Student: Which surface of the target, a DUF7344 domain-containing protein from Halogeometricum limi, does this nanobody cover?

Target sequence: MTSPSLQRDAVYGLLGHRIRRAIVVTARAQDVPTPLSEMTSAVANAIAEQTQTATPDGPMRLSRLEVQLHHTHLPKLEMAGVLTYDADAQLVTEFDADELELLSQASDTLEAEFGGATAAE

Starting nanobody: EVQLQASGGGFVQPGGSLRLSCAASGATSGVIQMGWFRQAPGKEREFVSAISYEDGDYHYYADSVKGRFTISRDNSKNTVYLQMNSLRAEDTATYYCAWSQVDGYYLVETYWGQGTQVTVSS

Structure prediction before any mutation:
Amino acid sequence: MTSPSLQRDAVYGLLGHRIRRAIVVTARAQDVPTPLSEMTSAVANAIAEQTQTATPDGPMRLSRLEVQLHHTHLPKLEMAGVLTYDADAQLVTEFDADELELLSQASDTLEAEFGGATAAE
Amino acid sequence: EVQLQASGGGFVQPGGSLRLSCAASGATSGVIQMGWFRQAPGKEREFVSAISYEDGDYHYYADSVKGRFTISRDNSKNTVYLQMNSLRAEDTATYYCAWSQVDGYYLVETYWGQGTQVTVSS
């Protein structure tokens, strides 16, 4: 019998969206504070790189991605304690590096299992 | 723990269609991704398609099936579907559904169904 940690509810569902997966795999490479526009570009690049293993359905517009980061995804990661997002300044000001690394590794495992292999292998 | 039941396989002529279903039961909290894989005799299991659990549906497909197969889900039934159109002989395989969870220790665990046979005979 394995009891989940208190962290299970906090991280539950975070990796259920490709945009949040892209945030967690790119965030540690960013210097804080990270402007929203810079985070948006990094996330868009990460999503584009992932298409080489399996083709996502539909292209991503940067302006729409930025709106989703600002209103939905960064606040959700903040509520889970993974990062701090100053919505008024549009800055990510803190990352929990250890939590991000664990989430990024889980995301990479999911992509390896579900993304398929490509020539970049 | 998640238990998966895949169904909907069968015999079909080239160019035909089949719809596979994968129903999940058990503890489905923590599920983040569902997908389909296939394995033909003497070959390694290969990825077919996946869908994210959350709204906004993130779909992706192996290049070999893109445009012919469509993944979808019905959250009210904890079921994921694979609509397979324009079937070809090379689609003949046992099809497995897979559901992945991430637990409170950030470990990925993937559960597999028993598979359903799809045979496309010329």

Tutor: A mostly helical one, formed by target residues near both ends of the chain. It combines hydrophobic side chains such as Leu15, Leu110 and Phe114 with charged ones such as Arg21 and Glu113. Numbering is sequential along each chain, not by an antibody scheme. Each step makes substitutions in the template, the best binder so far. All structures and effects here are computed, so real binding may differ.

Student: What comes of glutamate 54 to glycine with serine 100 to aspartate?

Tutor: The variant is predicted to bind far more weakly, with no reliable pose. Glycine gives up CDR2's salt bridges to target Arg20 and Lys76, while aspartate puts charge where CDR3 meets target Phe114. Either could be responsible.

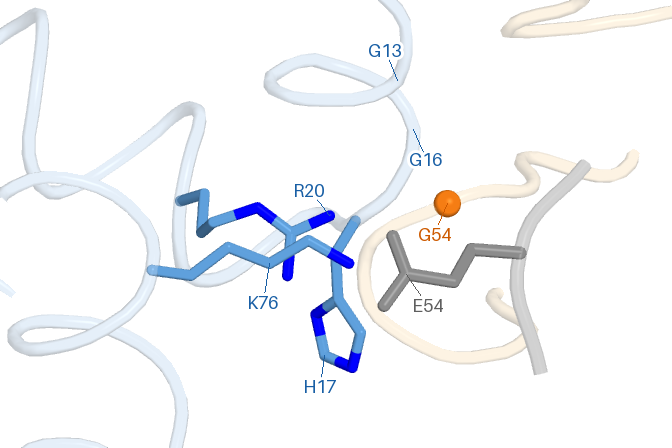
Glutamate 54 to glycine near target Gly16, Arg20 and Lys76, with the old side chain gray, the new orange and target residues blue. Each close-up shows one of several predicted models, with close polar atoms joined by dashes; the description keeps to bonds found in a majority of the models.

Student: And glycine 30 to leucine with glycine 35 to leucine?

Tutor: These are expected to reduce affinity sharply. The CDR1 glycines only graze target Tyr12 and Phe114, respectively. Leucines may crowd their surroundings or strain the backbone, but no dependable pose shows which.

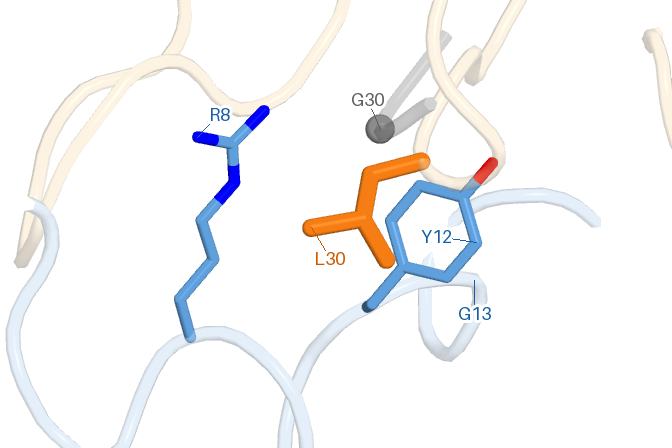
Glycine 30 to leucine near target Arg8, Tyr12 and Gly13.

Student: How about glycine 35 to valine and threonine 110 to arginine?

Tutor: Much weaker binding is predicted, and placement becomes uncertain. Binder Thr110 in CDR3 hydrogen-bonds to target Glu113. Arginine complements that charge but may be too long, and valine adds bulk near target Phe114.

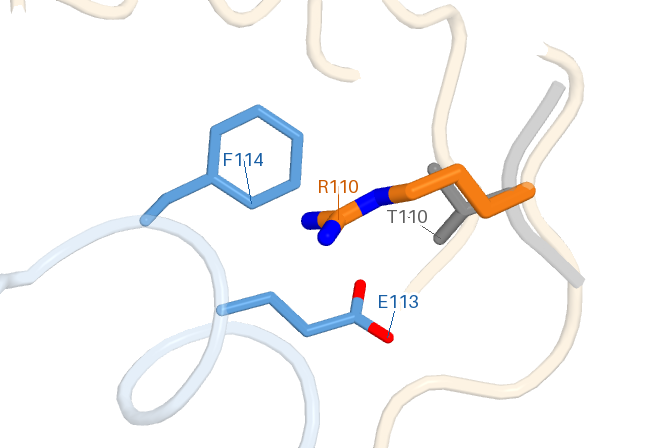
Threonine 110 to arginine near target Glu113 and Phe114.

Student: Tyrosine 53 to leucine, with serine 100 to aspartate?

Tutor: The pair is expected to reduce affinity greatly, leaving no trustworthy pose. Binder Tyr53 in CDR2 only brushes target Gly16. Aspartate recurs here, so I suspect its charge beside target Phe114, though it is never tested alone.

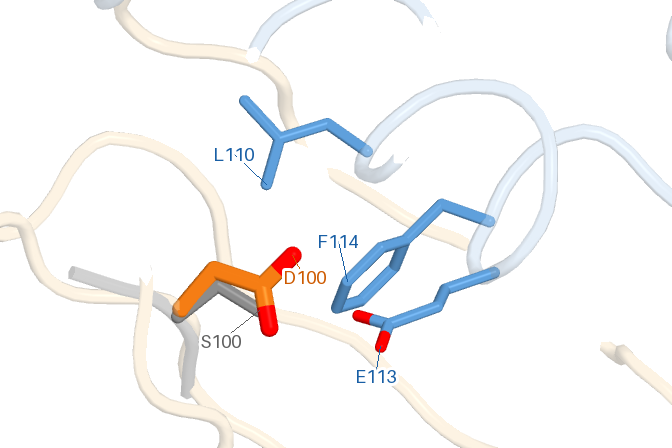
Serine 100 to aspartate near target Leu110, Glu113 and Phe114.

Student: What about glycine 35 to leucine and glycine 104 to leucine?

Tutor: This design is predicted to bind far more weakly and cannot be placed reliably. Binder Gly104 in CDR3 skims target Arg8 and Val11. Every enlargement at binder position 35 accompanies a large loss, suggesting little room there.

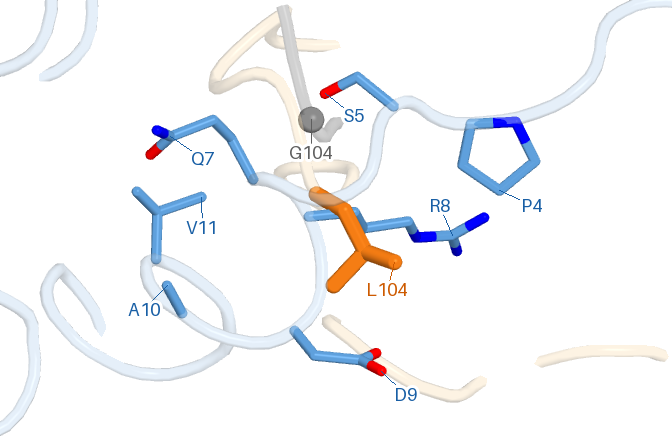
Glycine 104 to leucine near target Arg8 and Val11.

Student: Isoleucine 32 to tyrosine with methionine 34 to leucine?

Tutor: They are expected to reduce affinity steeply, with the pose unresolved. In CDR1, binder Ile32 nestles against target Leu15, Gly16 and Leu110, while Met34 hardly reaches target Phe114. A broad ring may not fit the isoleucine's space.

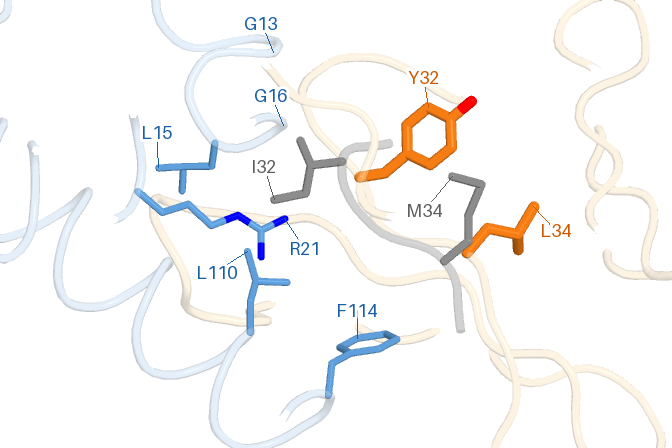
Isoleucine 32 to tyrosine and methionine 34 to leucine near target Leu15, Leu110 and Phe114.

Student: How do serine 29 to isoleucine and valine 31 to tyrosine fare?

Tutor: The variant is predicted to bind more weakly, without a credible pose. In CDR1, binder Ser29 grazes target Tyr12 and Val31 has no lasting contact, so the contacts don't explain the loss.

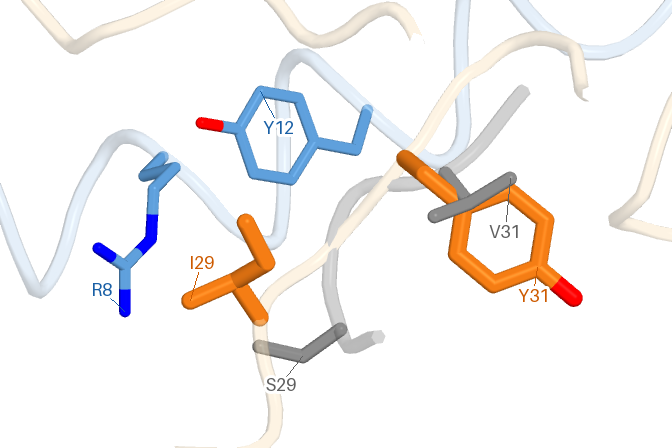
Serine 29 to isoleucine and valine 31 to tyrosine near target Arg8 and Tyr12.

Student: And serine 29 to glycine with isoleucine 32 to glutamine?

Tutor: Far weaker binding is predicted, with no settled placement. Glutamine brings a polar amide to the spot between target Leu15 and Leu110, probably a poor match, and glycine may loosen the loop.

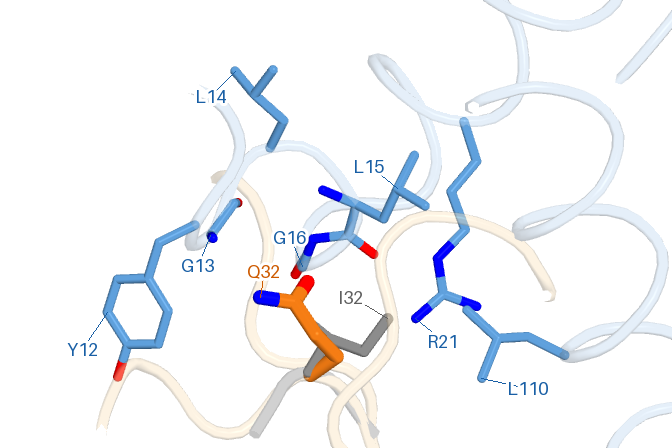
Isoleucine 32 to glutamine near target Leu15, Gly16 and Leu110.

Student: Tyrosine 58 to lysine and serine 100 to tryptophan?

Tutor: Together they are expected to reduce affinity greatly, and the pose is uncertain. Binder Tyr58 in CDR2 rests against target Arg18 and Pro56. Lysine might be repelled by that arginine, and tryptophan might overfill the space beside target Phe114.

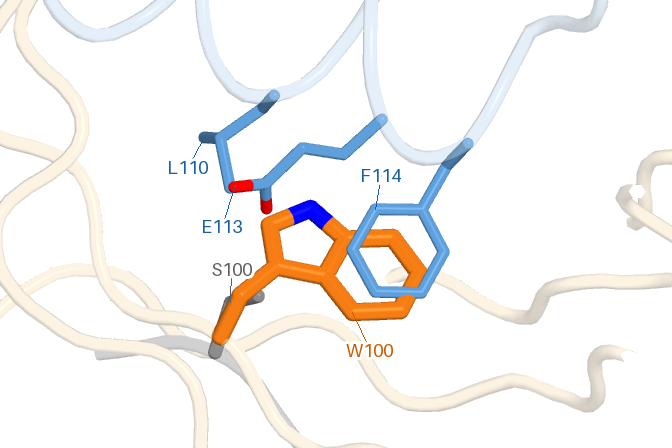
Serine 100 to tryptophan near target Leu110, Glu113 and Phe114.

Student: What follows from glutamine 33 to tyrosine with glutamate 54 to threonine?

Tutor: The binder is predicted to bind more weakly and lacks a dependable pose. Its Gln33, in CDR1, hydrogen-bonds to target Arg21 and lies against Phe114. Tyrosine may be too bulky there, while threonine forfeits the glutamate's salt bridges, perhaps without compensating.

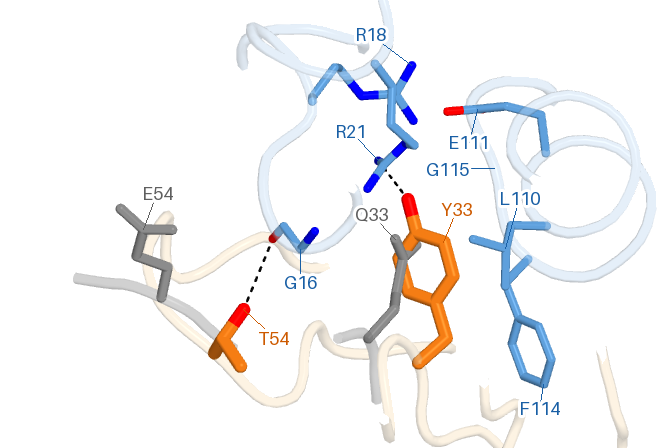
Glutamine 33 to tyrosine and glutamate 54 to threonine near target Gly16, Arg21 and Phe114.

Student: Serine 29 to glutamine and glutamate 54 to glutamine?

Tutor: These are expected to reduce affinity, with placement unclear. Glutamine 54 keeps the glutamate's shape and stays polar, but lacks the charge that pairs with target Arg20 and Lys76. The longer side chain near target Tyr12 could also matter.

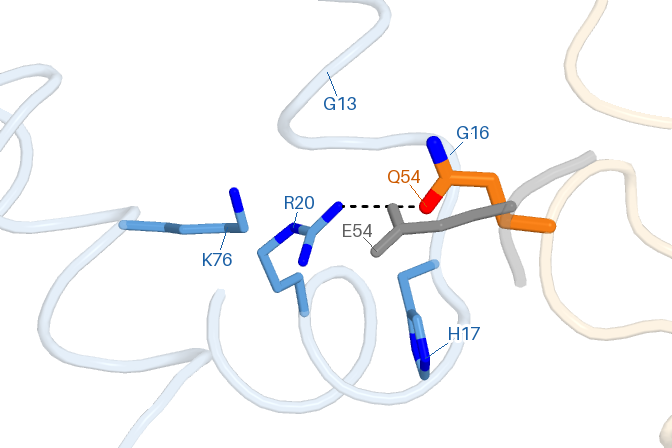
Glutamate 54 to glutamine near target His17, Arg20 and Lys76.

Student: How about isoleucine 32 to aspartate with tyrosine 106 to leucine?

Tutor: The design is predicted to bind much more weakly, with no reliable pose. Aspartate would put charge among the target's leucines. Binder Tyr106 in CDR3 covers target Val11, Leu102 and Leu103 and hydrogen-bonds to Glu99, a bond leucine's side chain cannot make.

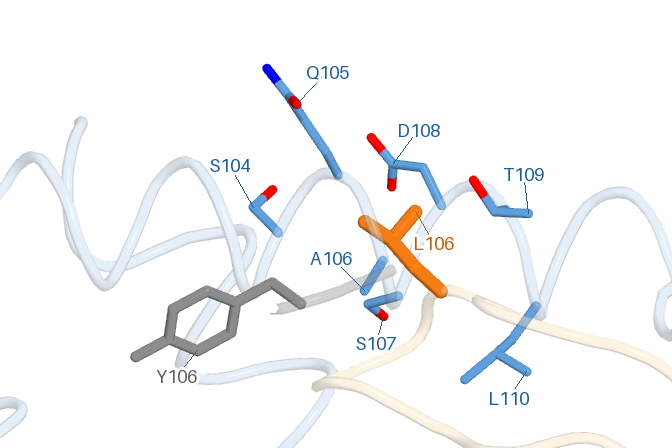
Tyrosine 106 to leucine near target Ala106, Thr109 and Leu110.

Student: Valine 31 to asparagine and tyrosine 58 to asparagine?

Tutor: They are expected to reduce affinity sharply, leaving the pose undetermined. Binder Val31 has no steady contact to lose. At position 58, a polar amide may replace the ring's packing against target Arg18 and Pro56 poorly.

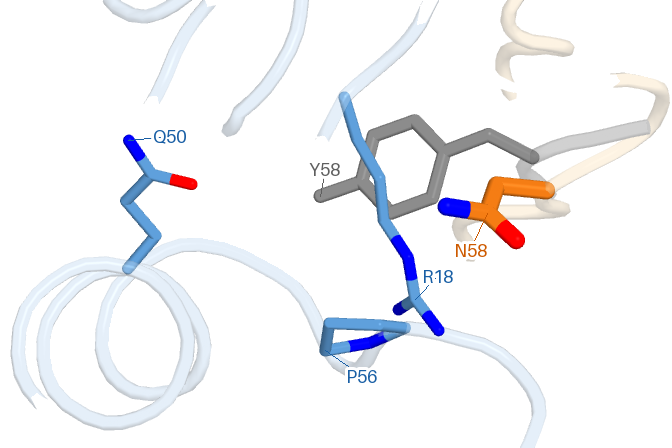
Tyrosine 58 to asparagine near target Arg18 and Pro56.

Student: And glutamine 33 to leucine with glutamate 54 to leucine?

Tutor: This variant is predicted to bind far more tightly and becomes the template. Binder Leu33 gives up the hydrogen bond to target Arg21, keeps Phe114 and adds Gly16. Binder Leu54 trades its salt bridges and backbone hydrogen bond for packing against target Ala10 and Gly13.

The pose shifts too. Binder Gly30 gains a backbone hydrogen bond to target Asp9, and Ser52 meets target Gly16. Binder Ile32 exchanges target Gly16 for Tyr12, while Tyr58 leaves target Arg18 and Tyr106 leaves target Val11.

Alanine and glycine leave a helix surface open, so leucines can plausibly lie close and shed water. The salt bridges thus seem dispensable when nonpolar packing replaces them, though neither leucine earns the credit alone.

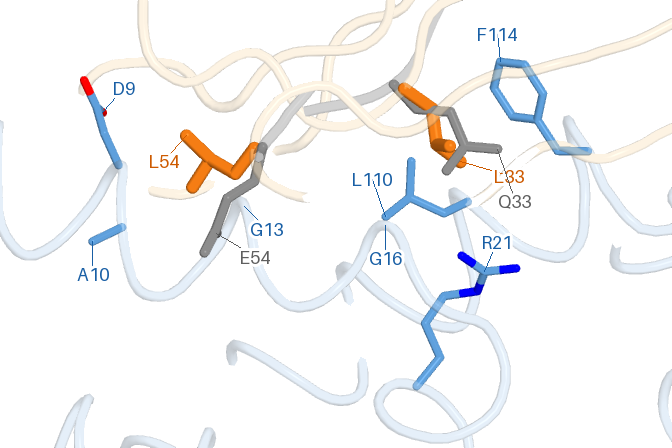
Glutamine 33 to leucine and glutamate 54 to leucine near target Ala10, Gly13, Gly16 and Phe114.

Student: What about alanine 50 to arginine with glycine 104 to asparagine?

Tutor: The pair is expected to reduce affinity relative to the new template. Like the alanine, binder Arg50 in CDR2 touches target Phe114. It adds a hydrogen bond to that residue's backbone and a salt bridge to target Glu111, but sits near the like-charged Arg21. Binder Asn104 leans on target Arg8 and hydrogen-bonds to the Gln7 backbone.

The pose moves, gaining some packing but costing the bond to target Asp9 and the contacts of binder Leu33 and Ser52 with target Gly16. Repulsion and these losses may outweigh the new bonds.

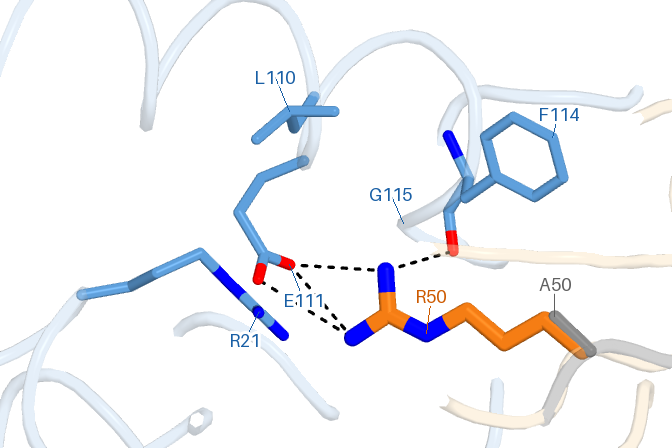
Alanine 50 to arginine near target Arg21, Glu111 and Phe114.

Student: Isoleucine 32 to phenylalanine with aspartate 103 to asparagine?

Tutor: Much weaker binding is predicted, with no trustworthy pose. Binder Ile32 now sits among target Tyr12, Leu15 and Leu110, where even a nonpolar ring may be too large. Binder Asp103 in CDR3 makes a backbone hydrogen bond to target Arg8, which asparagine could keep, though the lost charge may count.

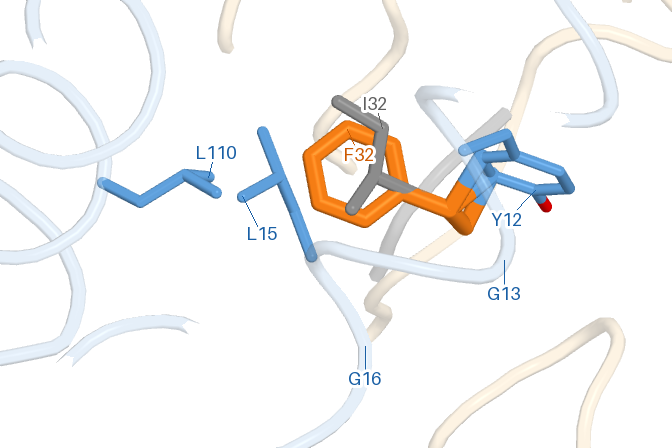
Isoleucine 32 to phenylalanine near target Tyr12, Leu15 and Leu110.

Student: How do tyrosine 58 to valine and glycine 104 to proline fare?

Tutor: They are expected to enhance affinity, and this becomes the template. Binder Val58 touches target His17, as the tyrosine does in the shifted pose, and Pro104 grazes target Arg8 just like the glycine. The contacts don't explain the gain. Proline may stiffen CDR3, or the compact valine may fit more easily.

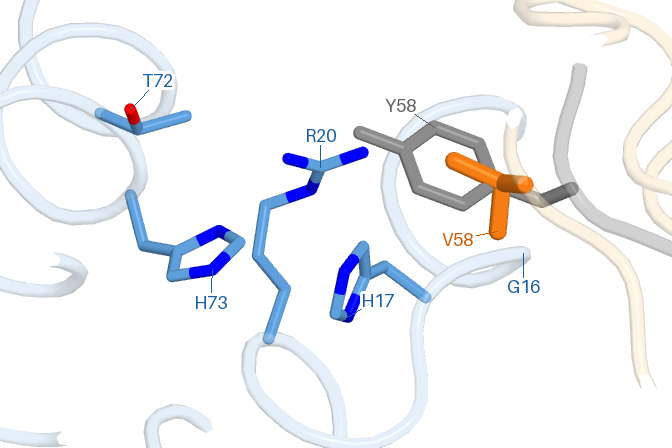
Tyrosine 58 to valine near target Gly16, His17 and Arg20.

Student: And valine 31 to threonine with leucine 33 to histidine?

Tutor: The variant is predicted to bind far more weakly and cannot be placed reliably. Binder Val31 only skims target Gly13, whereas Leu33 lies against target Gly16, Leu110 and Phe114. A polar ring probably suits that hydrophobic patch poorly, though threonine may contribute.

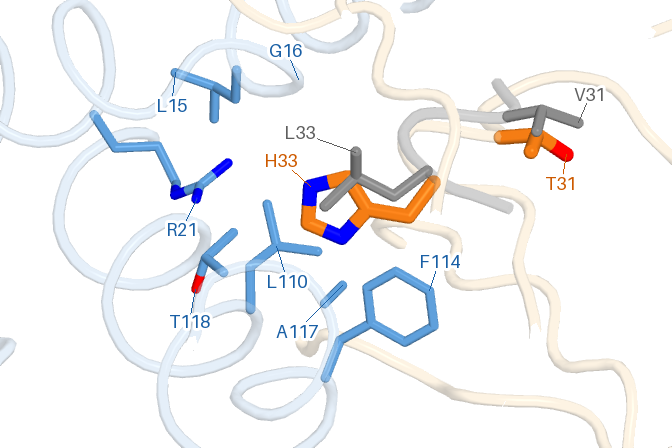
Leucine 33 to histidine and valine 31 to threonine near target Gly16, Leu110 and Phe114.

Student: Which design is best overall?

Tutor: The template carrying Leu33, Leu54, Val58 and Pro104. It is predicted to bind far more tightly than the starting nanobody, with a confidently modelled interface.

Final sequence: EVQLQASGGGFVQPGGSLRLSCAASGATSGVILMGWFRQAPGKEREFVSAISYLDGDVHYYADSVKGRFTISRDNSKNTVYLQMNSLRAEDTATYYCAWSQVDPYYLVETYWGQGTQVTVSS

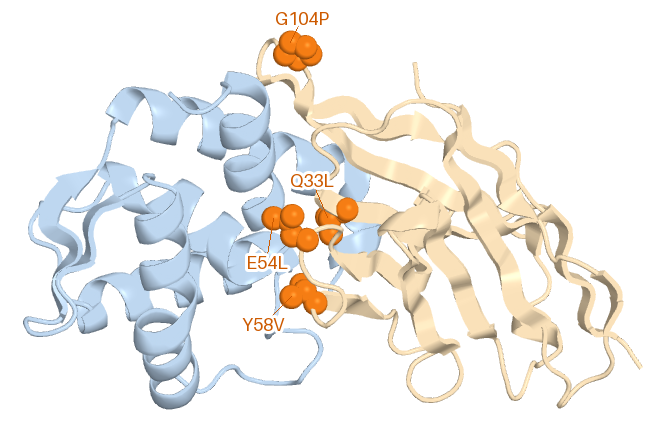
The final complex, with the target pale blue, the binder pale orange and side chains that differ from the start as orange spheres.

Student: So what does this target want from a binder?

Tutor: The predictions favor a close-fitting hydrophobic center. Binder Ile32 and Leu33 supply medium aliphatic side chains for target Tyr12, Leu15, Gly16, Leu110 and Phe114. Binder Phe37 and the small Ala50 also meet target Phe114, and Val108 lies against target Ala106, Thr109 and Leu110. Nonpolar Leu54 and Val58 cover target Gly13 and His17, while binder Val102 and Tyr106 rest against target Arg8 and Tyr12.

Hydrogen bonds surround that center: binder Ser29 to target Arg8 and Asp9, the binder Gly30 backbone to Asp9, binder Tyr60 to the backbone of target Gly16 and Arg18, and binder Thr110 to target Glu113.

The predictions favor keeping binder positions 35 and 100 small and uncharged, and accept proline at 104. They disfavor rings or polar groups at 32, rings at 33, and positive charge near target Arg21. Because every step pairs substitutions, each single-position preference remains an inference.